Mutational analysis of a minibinder against Marinoscillum DinB

The target is the putative damage-inducible protein DinB from Marinoscillum.

Target sequence: MNLREIIDQLNEVYDGEPWFGNSISTYLQEIEPELLSKHLGTGHSIGQIISHMIAWREYVIGKLTGLDLKIEVGGENDWESRQFEPADKTELYSKFKSTQKRLNSLLSEHTDELLGKTVPNHTITFEKLLCGIIQHDIYHLGQIYLLKSSK

Starting binder sequence: SEREEIVRRLKIYVGIDLNPENMERALAIIDRLSVRGARRFLDKLVVHINSIPEGDTEAIDAFLEAWEAFAEENQ

Predicted complex (target, then binder):
């Protein structure tokens, strides 16, 4: 994939008409705020999954800007342990939207040469990282949709 | 530190929305508040930026003025 195609996929999943169903933006706008605390067993809640998706988008932006954020897998920066309340919906939506705006702005300033570069302090390329964040979003949207409809 | 993480998130979230003068104002507010207050300020600023028209510097200025006043009262 070239950079333009990656940007198009990021936007399609976020607020376009993705083939698999509702975009992130549609879901975040339409979800009942009370569902943010919903979880199965000892699993993560919908709010915690959204926060986790945002955290990894912040990580990608950090790698693109040199404003690195450290995420310890399984730690608080990876998965917030707090309970999410209905009032948190507006903040989660606003943070998610800001990460999309920032990614668009940053990526529009790059060329395809970015994709071959190694991510700082990693062994993977930016192509792998950027395709990965798209895949990560879709994966977690599937989890959220399943949680929303569960009993 | 936690405050340094808040500063990095400020730049990540609204670095393209704040001119240099307003970035310095936001940094000063973060420095004056407790860590908990600084996190709250950042969250509210992100919500505010997403609720106003692009480039509405008057709305940003009013927001920052209110938080500057709050920070001064709670020093």
């Amino acid at each position: 994939m070239n950079l333009r195609e990656i940007i198009d996929q990021l936007n399609e999943v976020y607020d376009g008409e993705p083939w698999f169903g509702n975009s992130i933006s549609t879901y975040l706008q339409e979800i009942e705020p009370e569902l943010l605390s919903k979880h199965l067993g000892t699993g993560h809640s919908i709010g915690q999954i959204i926060s986790h998706m945002i955290a990894w988008r912040e990580y990608v932006i950090g790698k693109l800007t040199g404003l690195d954020l450290k995420i310890e897998v399984g730690g608080e920066n990876d998965w917030e342990s707090r309970q999410f309340e209905p009032a948190d919906k507006t903040e989660l939506y606003s943070k998610f939207k800001s990460t999309q705006k920032r990614l668009n702005s940053l990526l529009s300033e790059h060329t395809d040469e970015l994709l071959g570069k190694t991510v700082p302090n990693h062994t993977i390329t930016f192509e792998k990282l950027l395709c990965g964040i798209i895949q990560h979003d879709i994966y977690h949207l599937g989890q959220i949709y399943l949680l929303k409809s569960s009993k | 530190s936690e405050r340094e993480e808040i500063v990095r998130r400020l730049k990540i979230y609204v670095g393209i929305d704040l001119n240099p003068e307003n970035m310095e104002r936001a940094l000063a507010i973060i420095d004056r508040l407790s860590v908990r207050g600084a996190r709250r300020f950042l969250d509210k600023l992100v919500v505010h930026i997403n609720s106003i028209p692009e480039g509405d510097t008057e709305a940003i200025d009013a927001f920052l003025e209110a938080w500057e006043a709050f920070a001064e009262e709670n020093q």

All structures and binding effects described here are computed predictions, not laboratory measurements.

Design 1. Carrying K11S, Y13F, I16M and V47I, the binder is predicted to be severely impaired in binding relative to the starting design. In the starting binder, Lys11 rests against target Leu67, Ile16 against target Lys101 and Arg102, and Val47 against target Thr90 and Glu91, while Tyr13 hydrogen-bonds to target Glu58. Phenylalanine lacks the hydroxyl for such a bond, but the variant cannot be placed reliably on the target, and no single mutation can be blamed.

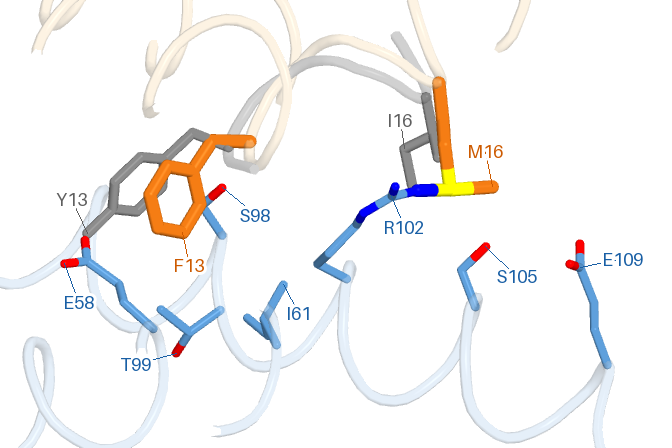
Y13F and I16M near target Glu58, Ser98, Arg102 and Ser105, with old side chains in gray, new ones in orange and target residues in blue. These views use one predicted model apiece and draw its polar contacts as dashes; the description keeps to bonds found in a majority of the models.

Design 2. The G15P variant's predicted grip on the target is tighter than before. Gly15, in the loop after the binder's first helix, makes no lasting contact, whereas Pro15 lies against target Arg102. The backbone of binder Lys11 gains a hydrogen bond to that arginine and binder Ile16 reaches target Ser105, although binder Arg40 loses its salt bridge to target Glu91. Proline may help both by adding contact surface and by stiffening the loop. This design becomes the running best.

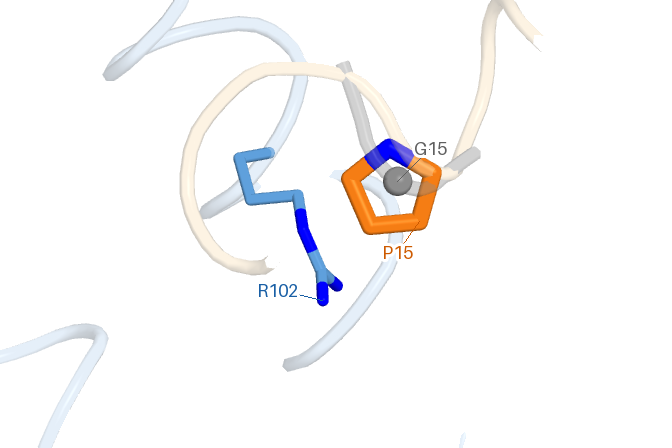
G15P with target Arg102.

Design 3. Computed binding strength for the E5I variant is far lower than for the running best. Glu5, in the binder's first helix, only grazes target Leu69, Lys70 and Asn77, and Ile5 grazes Asn77 alone. Elsewhere, binder Lys11 loses its backbone hydrogen bond to target Arg102, and binder Ile12 parts from target Leu67. The effect may be indirect, since the marginal contacts at position 5 do not explain its size.

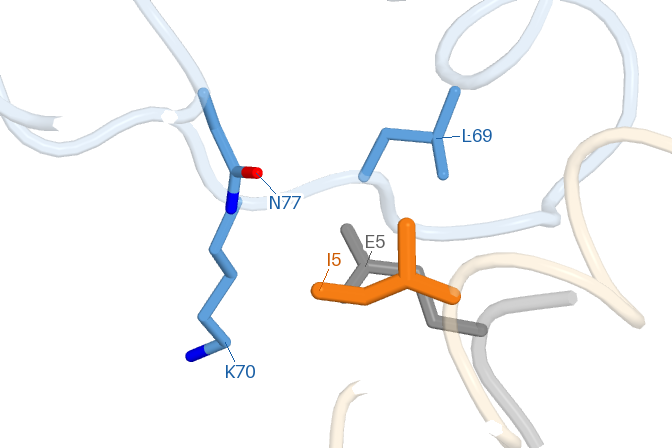
E5I with target Leu69, Lys70 and Asn77.

Design 4. Taken together, R8E, R9F, P15D and D43S are predicted to disfavor binding strongly. In the running best, binder Arg8 and Pro15 lean on target Leu69 and Arg102, respectively, while binder Arg9 and Asp43 form salt bridges with target Glu58 and Lys95. Phe9 and Ser43 cannot form these charge pairs. No dependable bound arrangement emerges, and the individual effects remain unresolved.

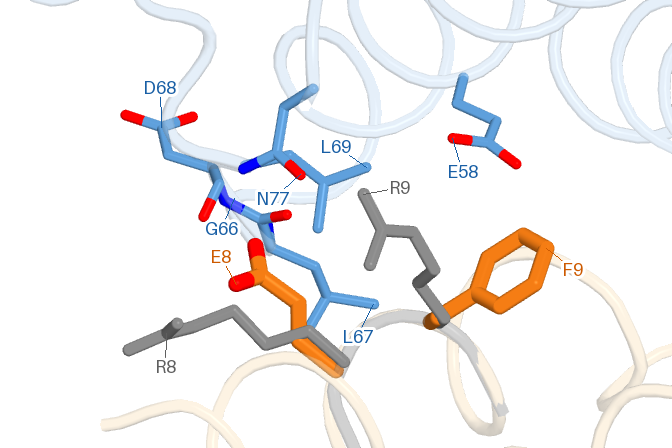
R9F and R8E laid onto the earlier design's pose, near target Glu58, Leu67, Asp68 and Leu69.

Design 5. With I16T, the binder is expected to be impaired in binding relative to the running best. From the binder's loop, Ile16 covers target Lys101, Arg102 and Ser105. Thr16 keeps no consistent contact, and the backbone hydrogen bond from binder Lys11 to target Arg102 also disappears. Threonine is probably too short and polar to pack against the hydrocarbon stems of the target's lysine and arginine.

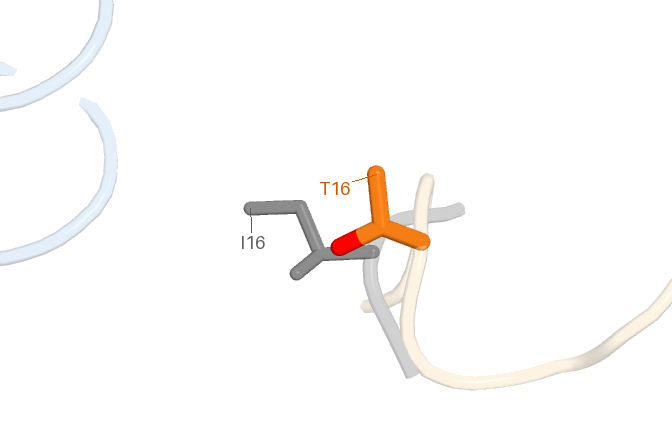
I16T, with the old binder laid onto the new pose and no target residue near enough to draw.

Design 6. The I12T variant's modelled grip is much looser than that of the running best. Ile12, in the binder's first helix, nestles among target Ile61, Leu67 and Leu69. Thr12 retains the Ile61 contact and a backbone hydrogen bond to target Arg102, and touches target Glu58, but it loses both leucines. This hydrophobic patch appears to need a larger, nonpolar partner.

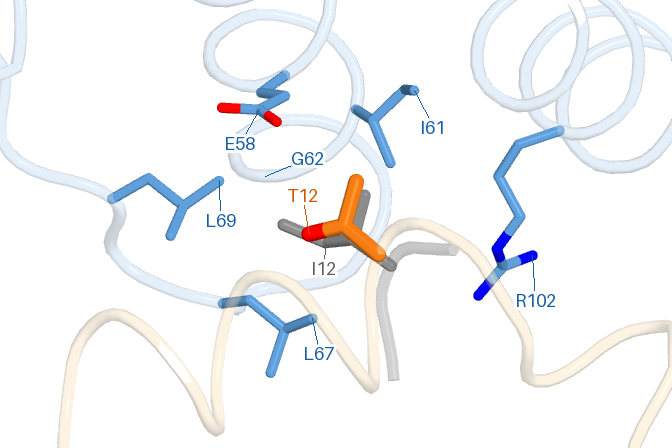
I12T with target Glu58, Ile61, Leu67, Leu69 and Arg102.

Design 7. Predicted binding strength for the G37D variant is lower than for the running best. Neither glycine nor aspartate at this position in the binder's third helix holds a contact with the target. Binder Ile16 no longer meets target Ser105, but the contacts offer no direct explanation for the result.

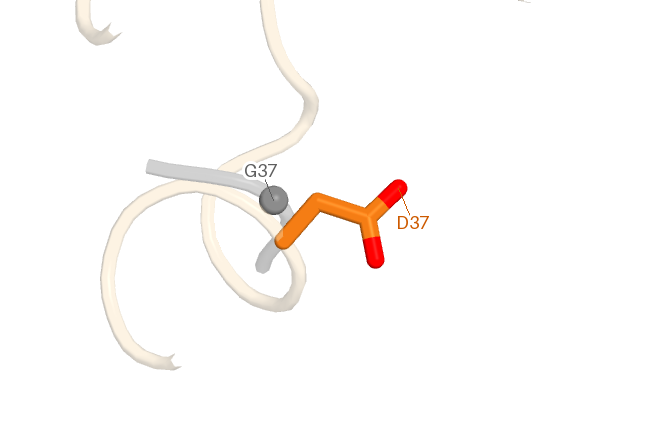
G37D, with no target residue near enough to draw.

Design 8. Taken on its own, R9G appears roughly binding-neutral in the prediction. Arg9, in the binder's first helix, forms a salt bridge with target Glu58, whereas Gly9 has no side chain to offer. The bridge between binder Asp43 and target Lys95 is lost as well, suggesting that these charge pairs bring little net benefit in this design. The mutation is not carried forward.

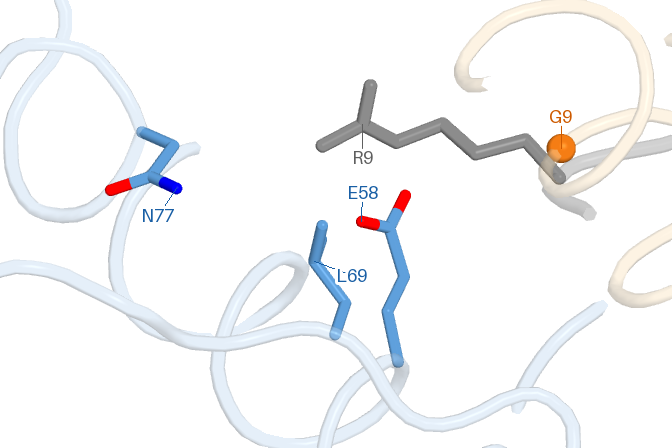
R9G with target Glu58, Leu69 and Asn77.

Design 9. Carrying R9K, the binder is improved in predicted binding relative to the running best. Lys9 preserves the salt bridge with target Glu58 and adds close packing against that residue and target Leu69. Because removing arginine costs little, the gain plausibly reflects how lysine fits rather than positive charge alone. R9K joins G15P in the running best.

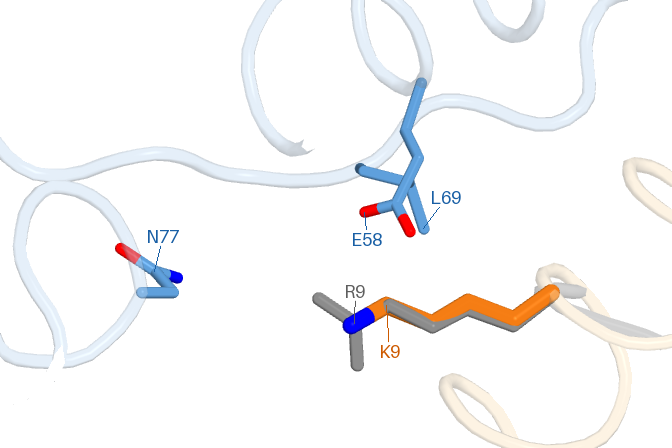
R9K with target Glu58, Leu69 and Asn77.

Design 10. The R8I variant's computed grip on the target is far looser than before. Arg8, in the binder's first helix, lies along Leu67 and Leu69 of a target loop. With Ile8, the binder has no reliable placement, so the new contacts are unknown. Hydrophobicity alone seems insufficient beside these leucines, and the short, branched isoleucine may lack the necessary reach or flexibility.

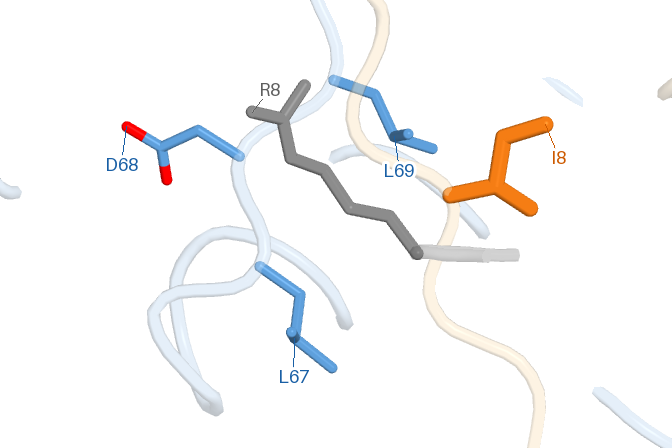
R8I laid onto the earlier design's pose, near target Leu67, Asp68 and Leu69.

Design 11. Binding strength for the variant combining K11H, Y13H, D43S and V47L is predicted to be far lower than for the running best. In the binder's first helix, Lys11 touches target Leu67, and Tyr13 sits among target Glu58, Lys95, Ser98 and Thr99. In its third helix, Asp43 pairs with target Lys95, and Val47 meets target Thr90 and Glu91. Altering both helices may disturb too much of the interface, but the variant's position is too uncertain to show which contacts survive.

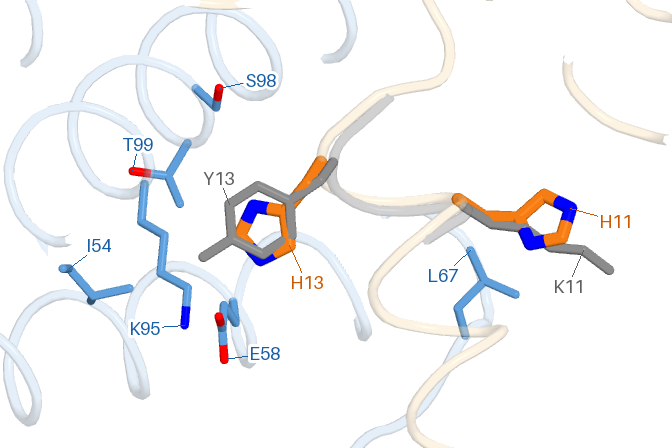
Y13H and K11H laid onto the earlier design's pose, near target Glu58, Leu67, Lys95, Ser98 and Thr99.

Design 12. On its own, I12A is computed to disfavor binding strongly. Alanine leaves only a methyl group where binder Ile12 spans target Ile61, Leu67 and Leu69, and no well-defined complex results. Together with I12T, this points to a need for nonpolar bulk at position 12.

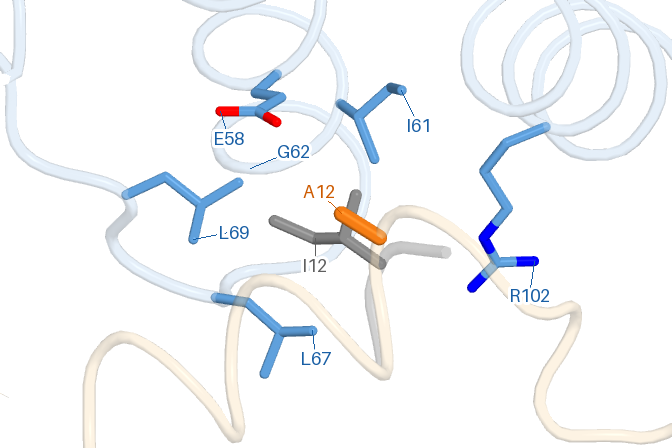
I12A with target Glu58, Ile61, Leu67, Leu69 and Arg102.

Design 13. With K11Y, the binder is essentially unchanged in predicted binding relative to the running best. Tyr11 gives up the lysine's contact with target Leu67 but keeps the backbone hydrogen bond to target Arg102, which requires no particular side chain. Binder Lys9 also loses touch with target Leu69. Both lost contacts seem dispensable here, and the running best retains Lys11.

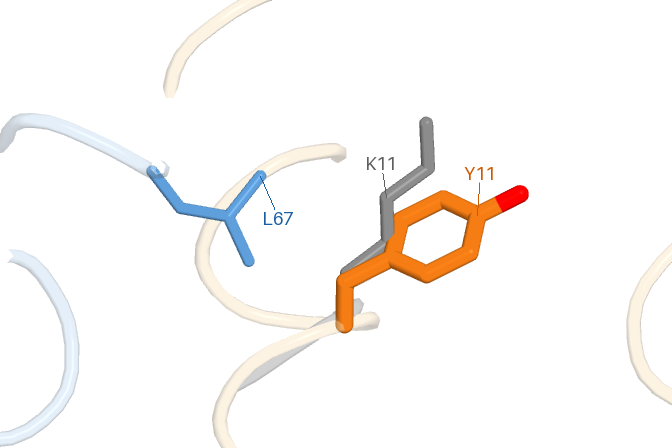
K11Y with target Leu67.

Design 14. The variant combining R8Q, I16L, N22Q and I49V has a tighter predicted grip than the running best. Binder Gln8 keeps the arginine's contact with target Leu69, leaves Leu67 and hydrogen-bonds to the backbone of target Asp68. Binder Leu16 covers target Lys101, Arg102 and Ser105, as isoleucine does. Binder positions 22 and 49, in the second and third helices, have no persistent target contact before or after. Elsewhere, binder Ile12 gains contact with target Glu58, and binder Lys9 loses target Leu69. The Gln8 hydrogen bond may contribute, but no mutation is tested separately. All four pass into the running best.

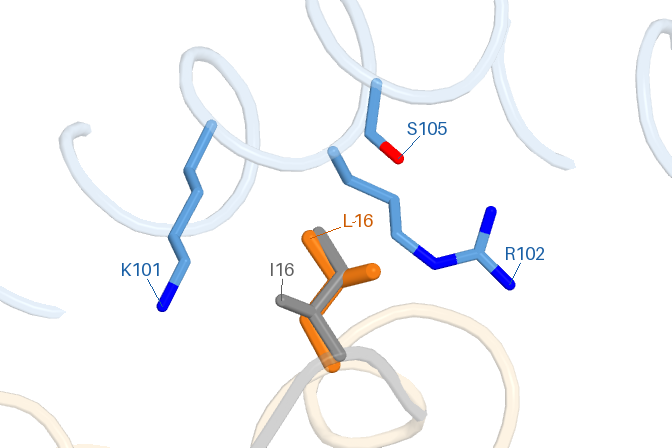
I16L with target Lys101, Arg102 and Ser105.

Design 15. Modelled binding strength for the Y13Q variant is far lower than for the running best. Binder Gln13 still hydrogen-bonds to target Glu58 and adds a backbone hydrogen bond to target Ser98, but the tyrosine's packing against Glu58, Lys95, Ser98 and Thr99 is gone. Binder Lys11 and Ile12 lose their backbone bonds to target Arg102, and binder Lys9 no longer packs against Glu58. The aromatic ring probably seats this part of the first helix in a way that hydrogen bonding alone cannot.

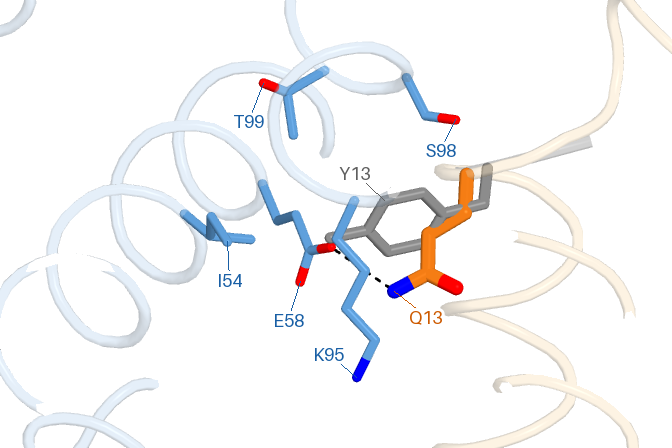
Y13Q with target Ile54, Glu58, Lys95, Ser98 and Thr99.

Design 16. Taken together, Q8Y, K11R, D43T and V47I are expected to disfavor binding. Binder Tyr8 lies against target Leu67 and Leu69 but lacks the hydrogen bond to Asp68. Binder Arg11 only brushes target Leu67 and Arg102, and neither it nor Ile12 keeps a backbone bond to Arg102. Binder Thr43 stays against target Glu91, removing a like-charge pairing but also the salt bridge to target Lys95, while Ile47 keeps the valine's partners. The lost polar interactions may explain the decline, though it cannot be assigned to one mutation.

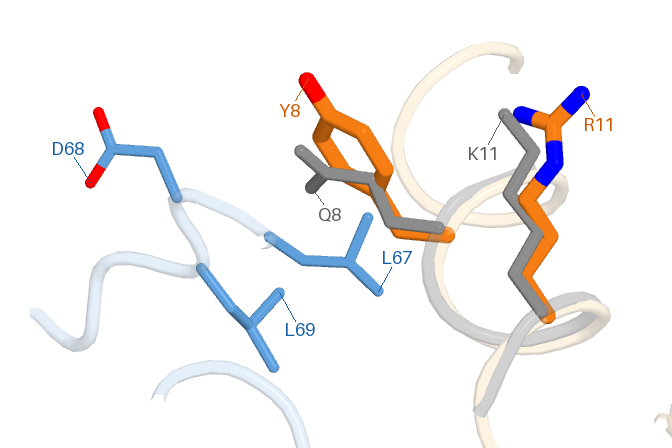
Q8Y and K11R with target Leu67, Asp68 and Leu69.

Design 17. Carrying K9Q, the binder is impaired in predicted binding relative to the running best. Binder Lys9 both packs against target Glu58 and forms a salt bridge with it, whereas Gln9 offers only a hydrogen bond. Given that arginine and glycine perform alike, lysine's advantage probably lies in combining charge with a close fit.

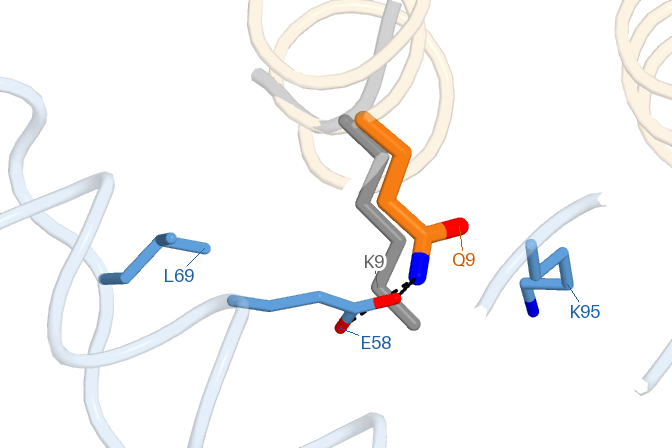
K9Q with target Glu58, Leu69 and Lys95.

The best overall is design 14, which carries R8Q, R9K, G15P, I16L, N22Q and I49V. Its predicted binding is far better than that of the starting design, and its interface is modelled with confidence.

Final binder sequence: SEREEIVQKLKIYVPLDLNPEQMERALAIIDRLSVRGARRFLDKLVVHVNSIPEGDTEAIDAFLEAWEAFAEENQ

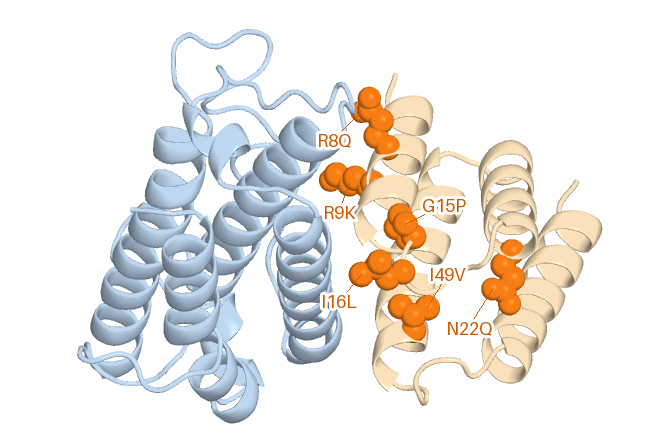
The final complex, with the target in pale blue, the binder in pale orange and side chains that differ from the start as orange spheres.

Against this target, the predictions favor an interface built around the binder's first helix and the following loop. Position 12 needs a bulky nonpolar residue such as isoleucine for target Ile61, Leu67 and Leu69. Position 13 favors tyrosine, which hydrogen-bonds to target Glu58 and packs against Lys95, Ser98 and Thr99. Lysine is the preferred partner for Glu58 at position 9, and glutamine at position 8 can reach the backbone of target Asp68, while position 11 accepts lysine or tyrosine. In the loop, the predictions favor Pro15 and isoleucine or leucine at position 16, both against target Arg102.

The rest of the modelled interface is less well tested. Binder Asp17, Arg40 and Asp43 pair with target Lys101, Glu91 and Lys95, respectively, and binder Val46, Val47 and Asn50 line the target helix from Thr90 to Ser98. The predictions argue against small or polar residues at position 12, threonine at 16, glutamine at 9 or 13, isoleucine at 5 or 8, and aspartate at 37. The results at positions 5 and 37 suggest that even residues with little or no target contact cannot be changed freely.